# Fitting a helical minibinder to a DUF424 surface

The chemical problem here is how to lay helices across β-strands where nonpolar side chains sit next to amides, hydroxyls and charges. A binder has to cover the greasy parts without leaving buried polar groups short of partners. The target is a DUF424 domain-containing protein from the DPANN group, and the sequence may be just one domain of it.

Target sequence: MIAKEHITTNNRLILTVCDKGIIGKKFETTDLKLDLSSDFYKGKEKTEKEIVKLFEQAYMINLVGQRSVELGLKSKIISKKDIIKIKDIPYVQAISSDS

Starting 94-residue minibinder: SKEFEKLLDELLESDDLAEQARLVKKILKKLEKKFGKNKALSKMLKRIQSFGPVAVEVLEDMAADPEDAKEEGEFAQSVIVIFVRMVREILRSS

All structures here are predicted, and each effect comes from comparing computed interfaces, with nothing measured. The binder meets the target through helices 3 and 4. Every candidate is built on the parent, meaning the best design so far, and every mutation is in the binder.

## Helix 4 and the patch around target F40

The F75D candidate is predicted to lose binding strength against the parent. Binder F75, on helix 4, rests against target I14, F40, M60 and N62, and with aspartate there the binder has no reliable placement. The likely trouble is that a small, water-loving carboxylate replaces a ring in a mostly nonpolar site.

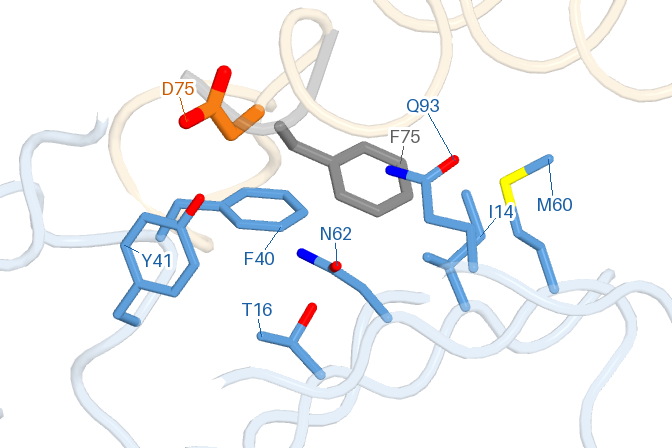
Binder F75D laid onto the parent's pose near target I14, F40, M60 and N62, with the old side chain gray, the new one orange and target residues blue. The close-ups each come from a single predicted structure, whose polar contacts are dashed; a bond that most other predictions lack is treated as absent in the text.

The way I read the prediction, F75Y is a loss for binding. Tyrosine keeps the ring that meets target F40 and M60 and adds only a hydroxyl, yet the complex cannot be modelled with confidence. The hydroxyl may be hard to accommodate, though there are no trustworthy new contacts to check.

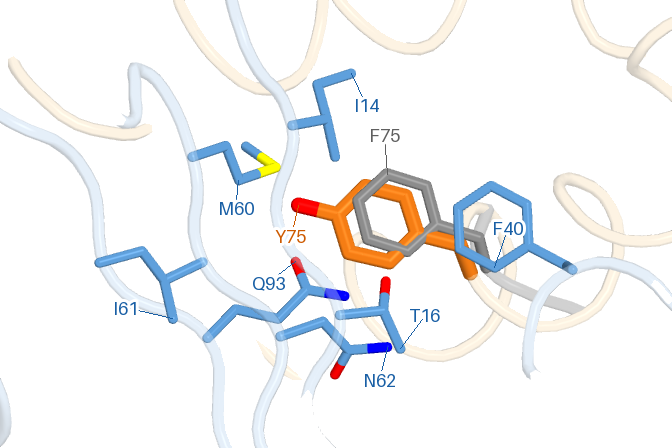
Binder F75Y laid onto the parent's pose, among target I14, F40, M60 and N62.

Following E57I, E74N and Q77E together, the complex shows impaired binding in the model. In the parent, E57 on helix 3 forms a salt bridge with target R12 and hydrogen bonds to target N10 and Y59, which isoleucine cannot do. Binder E74 bonds to the backbone of target D35, while binder Q77 only grazes target L32 and K33. The candidate has no dependable pose, and I cannot assign the loss to any one mutation.

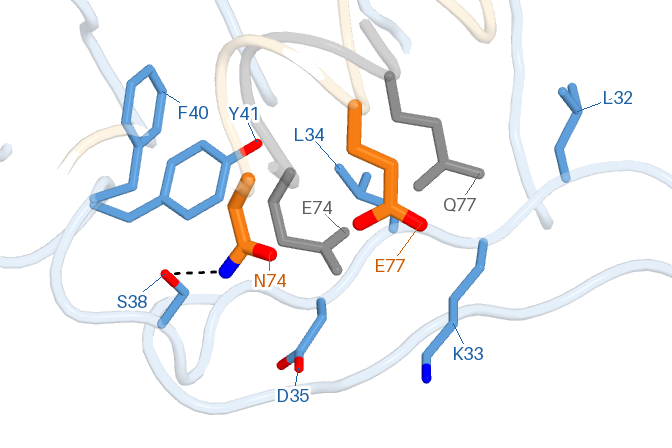
Binder E74N and Q77E beside target L32, K33, L34 and D35.

When E72F is applied, modelled binding should strengthen. The glutamate on helix 4 lies against target F40, and the phenylalanine keeps that contact while reaching target H6. A ring plausibly suits these aromatic neighbors better than a carboxylate does. Binder E71 also gains a salt bridge to target K4, although binder V58 leaves target M60. E72F is carried forward.

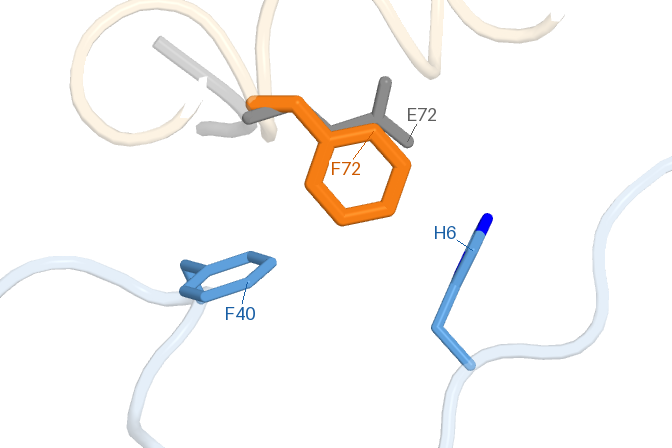
Binder E72F with target H6 and F40.

## Helices 3 and 4 across the strands

The D61M candidate is predicted to keep about the strength of the parent. Aspartate on helix 3 touches target T8 and hydrogen bonds to the side chain and backbone of target T9. Methionine simply lies against both threonines, so added packing may offset the lost bonds. The parent keeps D61.

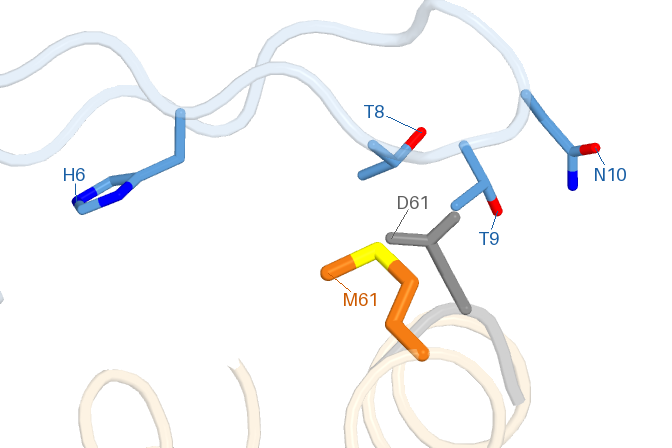
Binder D61M near target H6, T8, T9 and N10.

As I see it, F75L is a large predicted loss for binding. In this parent the ring contacts target F40, M60 and N62. Leucine reaches target I14 and F40 but gives up M60 and N62, which suggests that hydrophobicity alone cannot replace the reach of a flat ring.

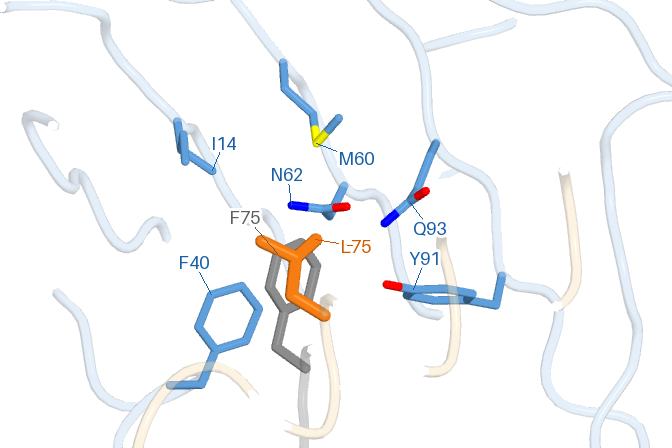
Binder F75L among target I14, F40, M60 and N62.

Following V54G, computed binding improves. Valine on helix 3 sits against target Y59 and I95, which glycine hardly reaches. Binder F51 gains contact with target Q93, while an unfavorable approach between binder R47 and target K81 disappears. Glycine usually costs helix stability, but removing bulk may let this helix settle differently; the local contacts alone do not explain the gain. V54G joins E72F in the parent.

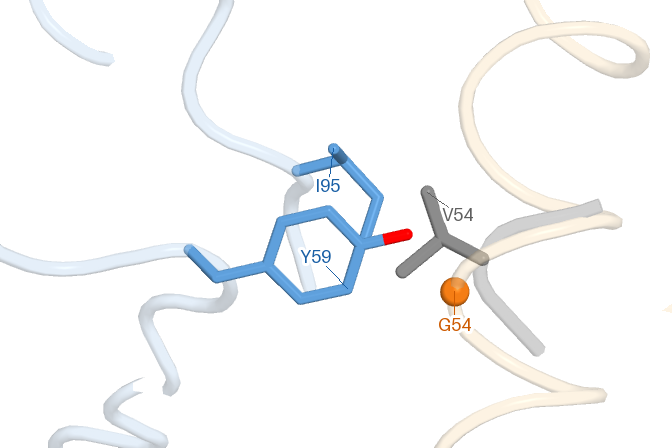
Binder V54G opposite target Y59 and I95.

With F75I applied, binding is expected to weaken sharply. The parent's ring now touches target F40, M60, N62 and Q93, and isoleucine retains all but Q93. The pose shifts, and binder E57 loses its hydrogen bonds to target T8 and N10. I suspect the β-branched side chain fits only by moving the binder.

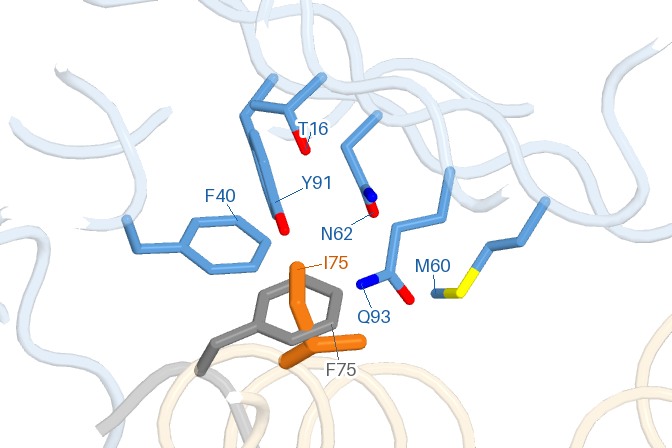
Binder F75I with target F40, M60, N62 and Q93.

The modelled interaction of the F51Y candidate loses a great deal of strength. F51, on helix 3, lies against target M60 and Q93. Tyrosine instead hydrogen bonds to target Q93 and leans on target I95, and the bond from binder E57 to target T8 goes. The new hydrogen bond apparently does not repay the altered packing.

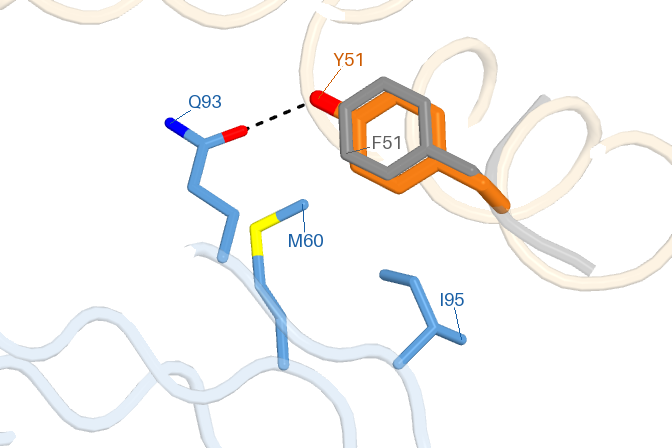
Binder F51Y beside target M60, Q93 and I95.

I read F75Y, tried again on the current parent, as a large loss for predicted binding. Tyrosine stays against target F40 and N62 and hydrogen bonds to the latter, but loses target M60 and Q93. Satisfying the hydroxyl may draw the ring away from its preferred seat.

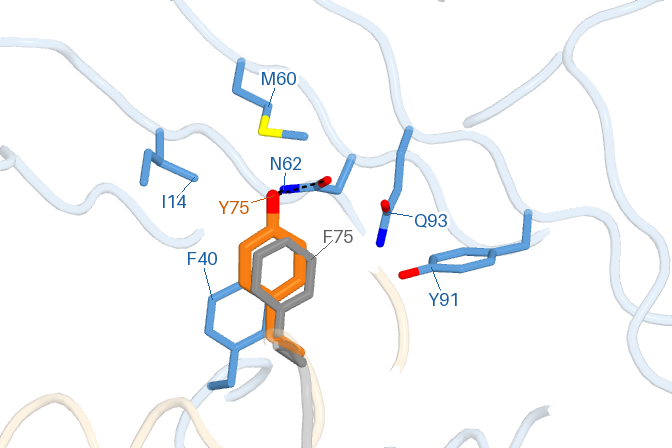
Binder F75Y among target F40, M60, N62 and Q93.

Following E57S, E71H and F75K, predicted binding is severely impaired. These remove the glutamates that pair with target R12 and K4, and put a positive charge where the ring covered target F40 and M60. No credible arrangement of the complex emerges. Lysine is a natural suspect given the other results at binder position 75, but its effect is not isolated.

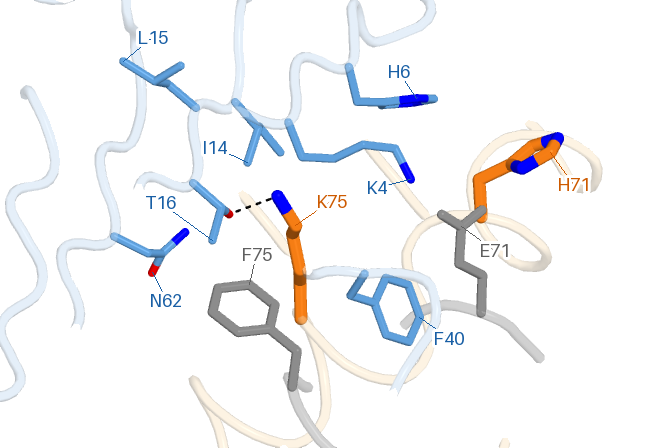
Binder F75K and E71H near target K4, H6, I14, F40 and N62.

When F51V is applied, the modelled hold on the target weakens. Valine loses the ring's contacts with target M60 and Q93 and only brushes target I95. It is probably too short to span the gap from helix 3.

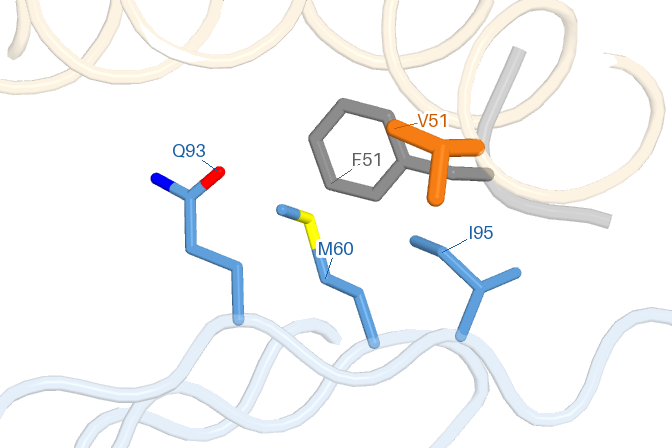
Binder F51V with target M60, Q93 and I95.

## From target H6 and T8 to Y91 and Q93

The candidate combining S50A, A55L and D61M loses predicted strength against the parent. On helix 3, position 50 skims target I95 before and after, and position 55 has no lasting target contact. Methionine keeps target T8 but drops the aspartate's hydrogen bonds to target H6 and the T9 backbone. D61M alone was neutral in an earlier parent, so the cost could come from its companions or from the changed background.

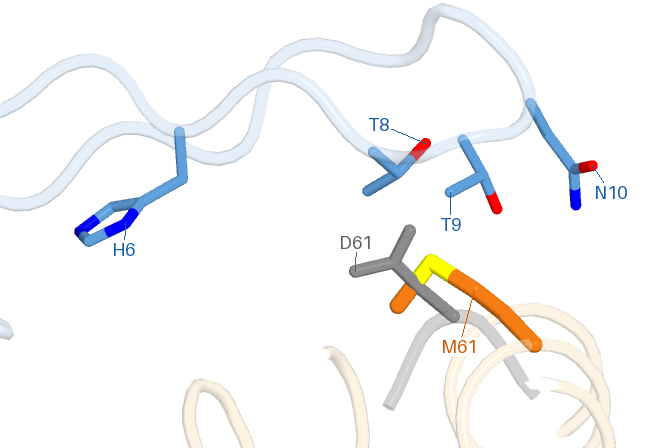
Binder D61M alongside target H6, T8, T9 and N10.

To my eye, F51L, E71Y and F72L together are a major loss for computed binding. Binder L51 meets target I95 in place of M60 and Q93. Binder Y71 trades the salt bridge to target K4 for hydrogen bonds to that lysine and the target D39 backbone, while binder L72 still touches target H6 and F40. Losing the ring at 51 fits the earlier pattern, though any of the mutations may contribute.

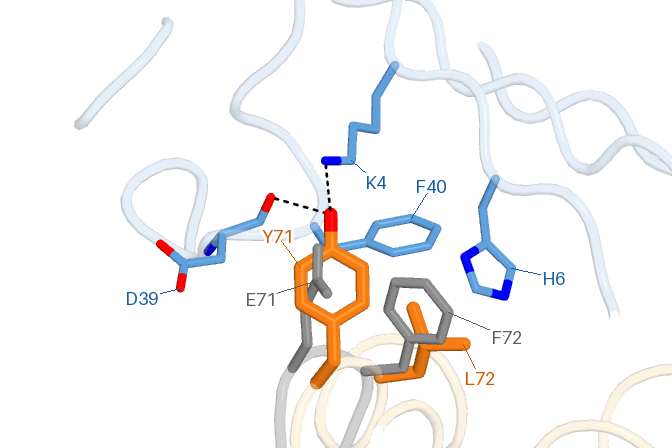
Binder E71Y and F72L beside target K4, H6, D39 and F40.

Following D61M, S78N and V79M, the complex shows greatly improved binding in the prediction. On helix 4, S78 hydrogen bonds to target Q93, whereas N78 bonds to target Y91 and the K33 backbone and rests on target L32. Binder V79 scarcely reaches target M60 and Q93, but the longer methionine fits against both. Binder M61 again exchanges hydrogen bonds for packing at target T8 and T9.

Better reach from helix 4 is my preferred explanation, although no candidate separates these effects. All three mutations are carried forward.

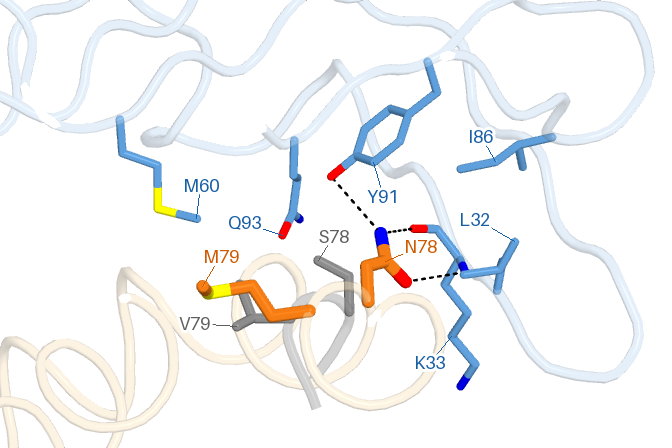
Binder S78N and V79M among target L32, K33, M60, Y91 and Q93.

Once F51W is applied, binding is expected to weaken greatly. Phenylalanine contacts target Q93; tryptophan keeps that, bonds to its backbone and adds target I95. However, binder M79 loses target M60, so the larger ring may disturb neighboring packing.

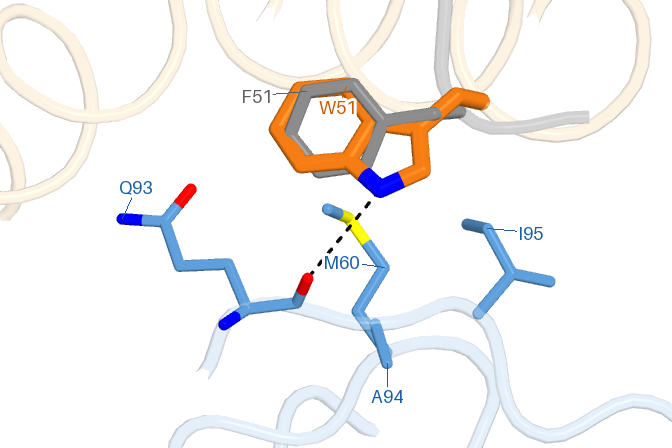
Binder F51W near target M60, Q93, A94 and I95.

## The rim, the scaffold and the center

The S50N, N78D and R85W candidate is predicted to be far weaker than the parent. Binder position 50 moves from target D98 to D82. Binder D78 bonds to target Y41, abandoning target L32, K33 and Y91; unlike asparagine, its charged side chain cannot donate a hydrogen bond. Binder W85 lies against target D31, L32 and I84 but cannot keep arginine's salt bridge to D31. The whole pose shifts, so the blame is hard to divide.

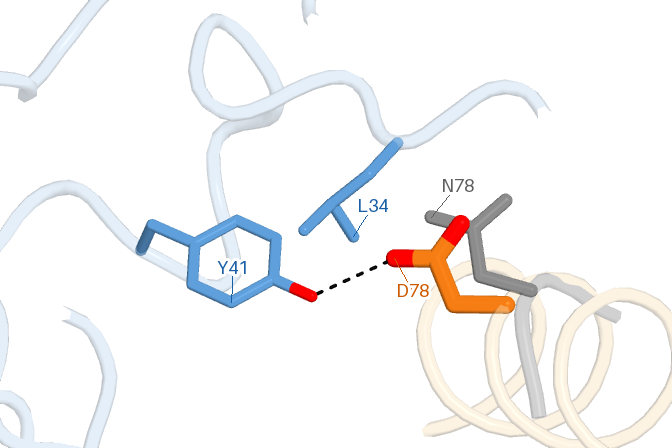
Binder N78D with target L34 and Y41, the parent laid onto the new pose.

The way I see it, F4I is a non-event for predicted binding. Position 4 is on helix 1, and neither side chain makes steady contact with the target, which probably explains the indifference. The parent keeps F4.

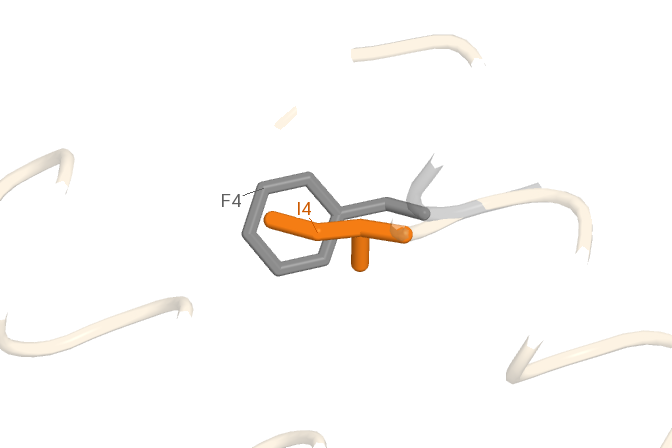
Binder F4I, with no target residue close enough to draw.

Following M79N, modelled binding is badly impaired. Methionine lies against target M60 and Q93, while asparagine makes only glancing contact, much as valine did. This single mutation supports the idea that the position needs a long, nonpolar side chain.

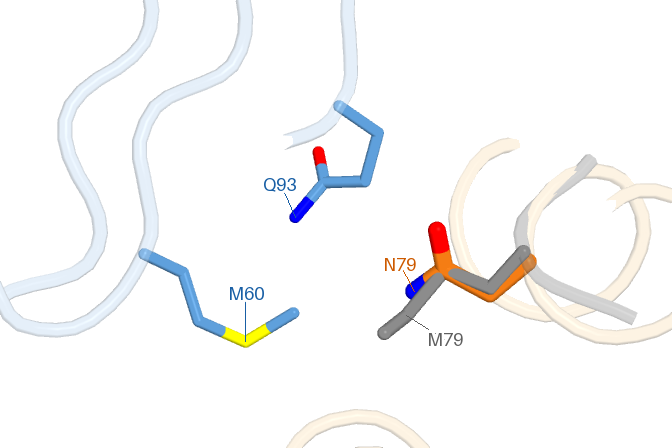
Binder M79N opposite target M60 and Q93.

## The whole interface

The best design overall carries V54G, D61M, E72F, S78N and V79M. It is predicted to bind far better than the start, and its interface is modelled with confidence.

Final sequence: SKEFEKLLDELLESDDLAEQARLVKKILKKLEKKFGKNKALSKMLKRIQSFGPGAVEVLEMMAADPEDAKEFGEFAQNMIVIFVRMVREILRSS

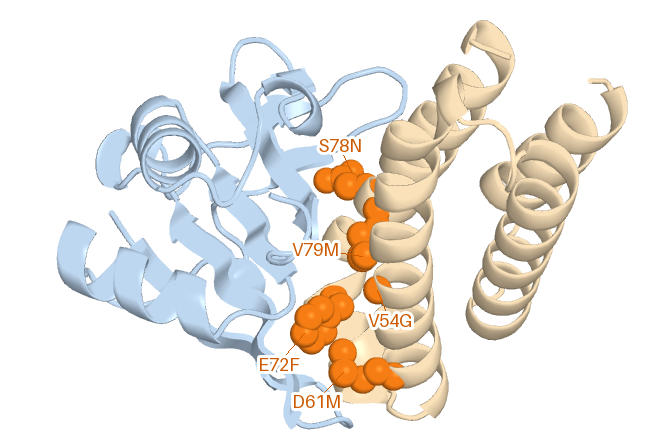
The final complex, with the target pale blue, the binder pale orange and side chains that differ from the start as orange spheres.

The predictions favor a nonpolar center with closely matched shapes. Binder position 75 wants phenylalanine against target I14, F40, M60, N62 and Q93, and binder position 51 wants phenylalanine beside target Q93. Every replacement tried at either position fares worse. The models also prefer methionine at binder position 79, an aromatic ring at 72 against target H6 and F40, and glycine over valine at 54.

Around that center, the favored design keeps polar partners: binder E57 with target R12, T8 and N10, binder N78 with target K33 and Y91, and binder R47 and R85 with target D82 and D31, respectively. None of these was varied alone, so their individual value is less certain. Binder position 61 tolerates either aspartate or methionine.

On these predictions, I would avoid charge at binder position 75, hydroxyls or smaller aliphatic side chains at 51 and 75, extra bulk at 51, and a short polar residue at 79, even where the substitution offers a new hydrogen bond.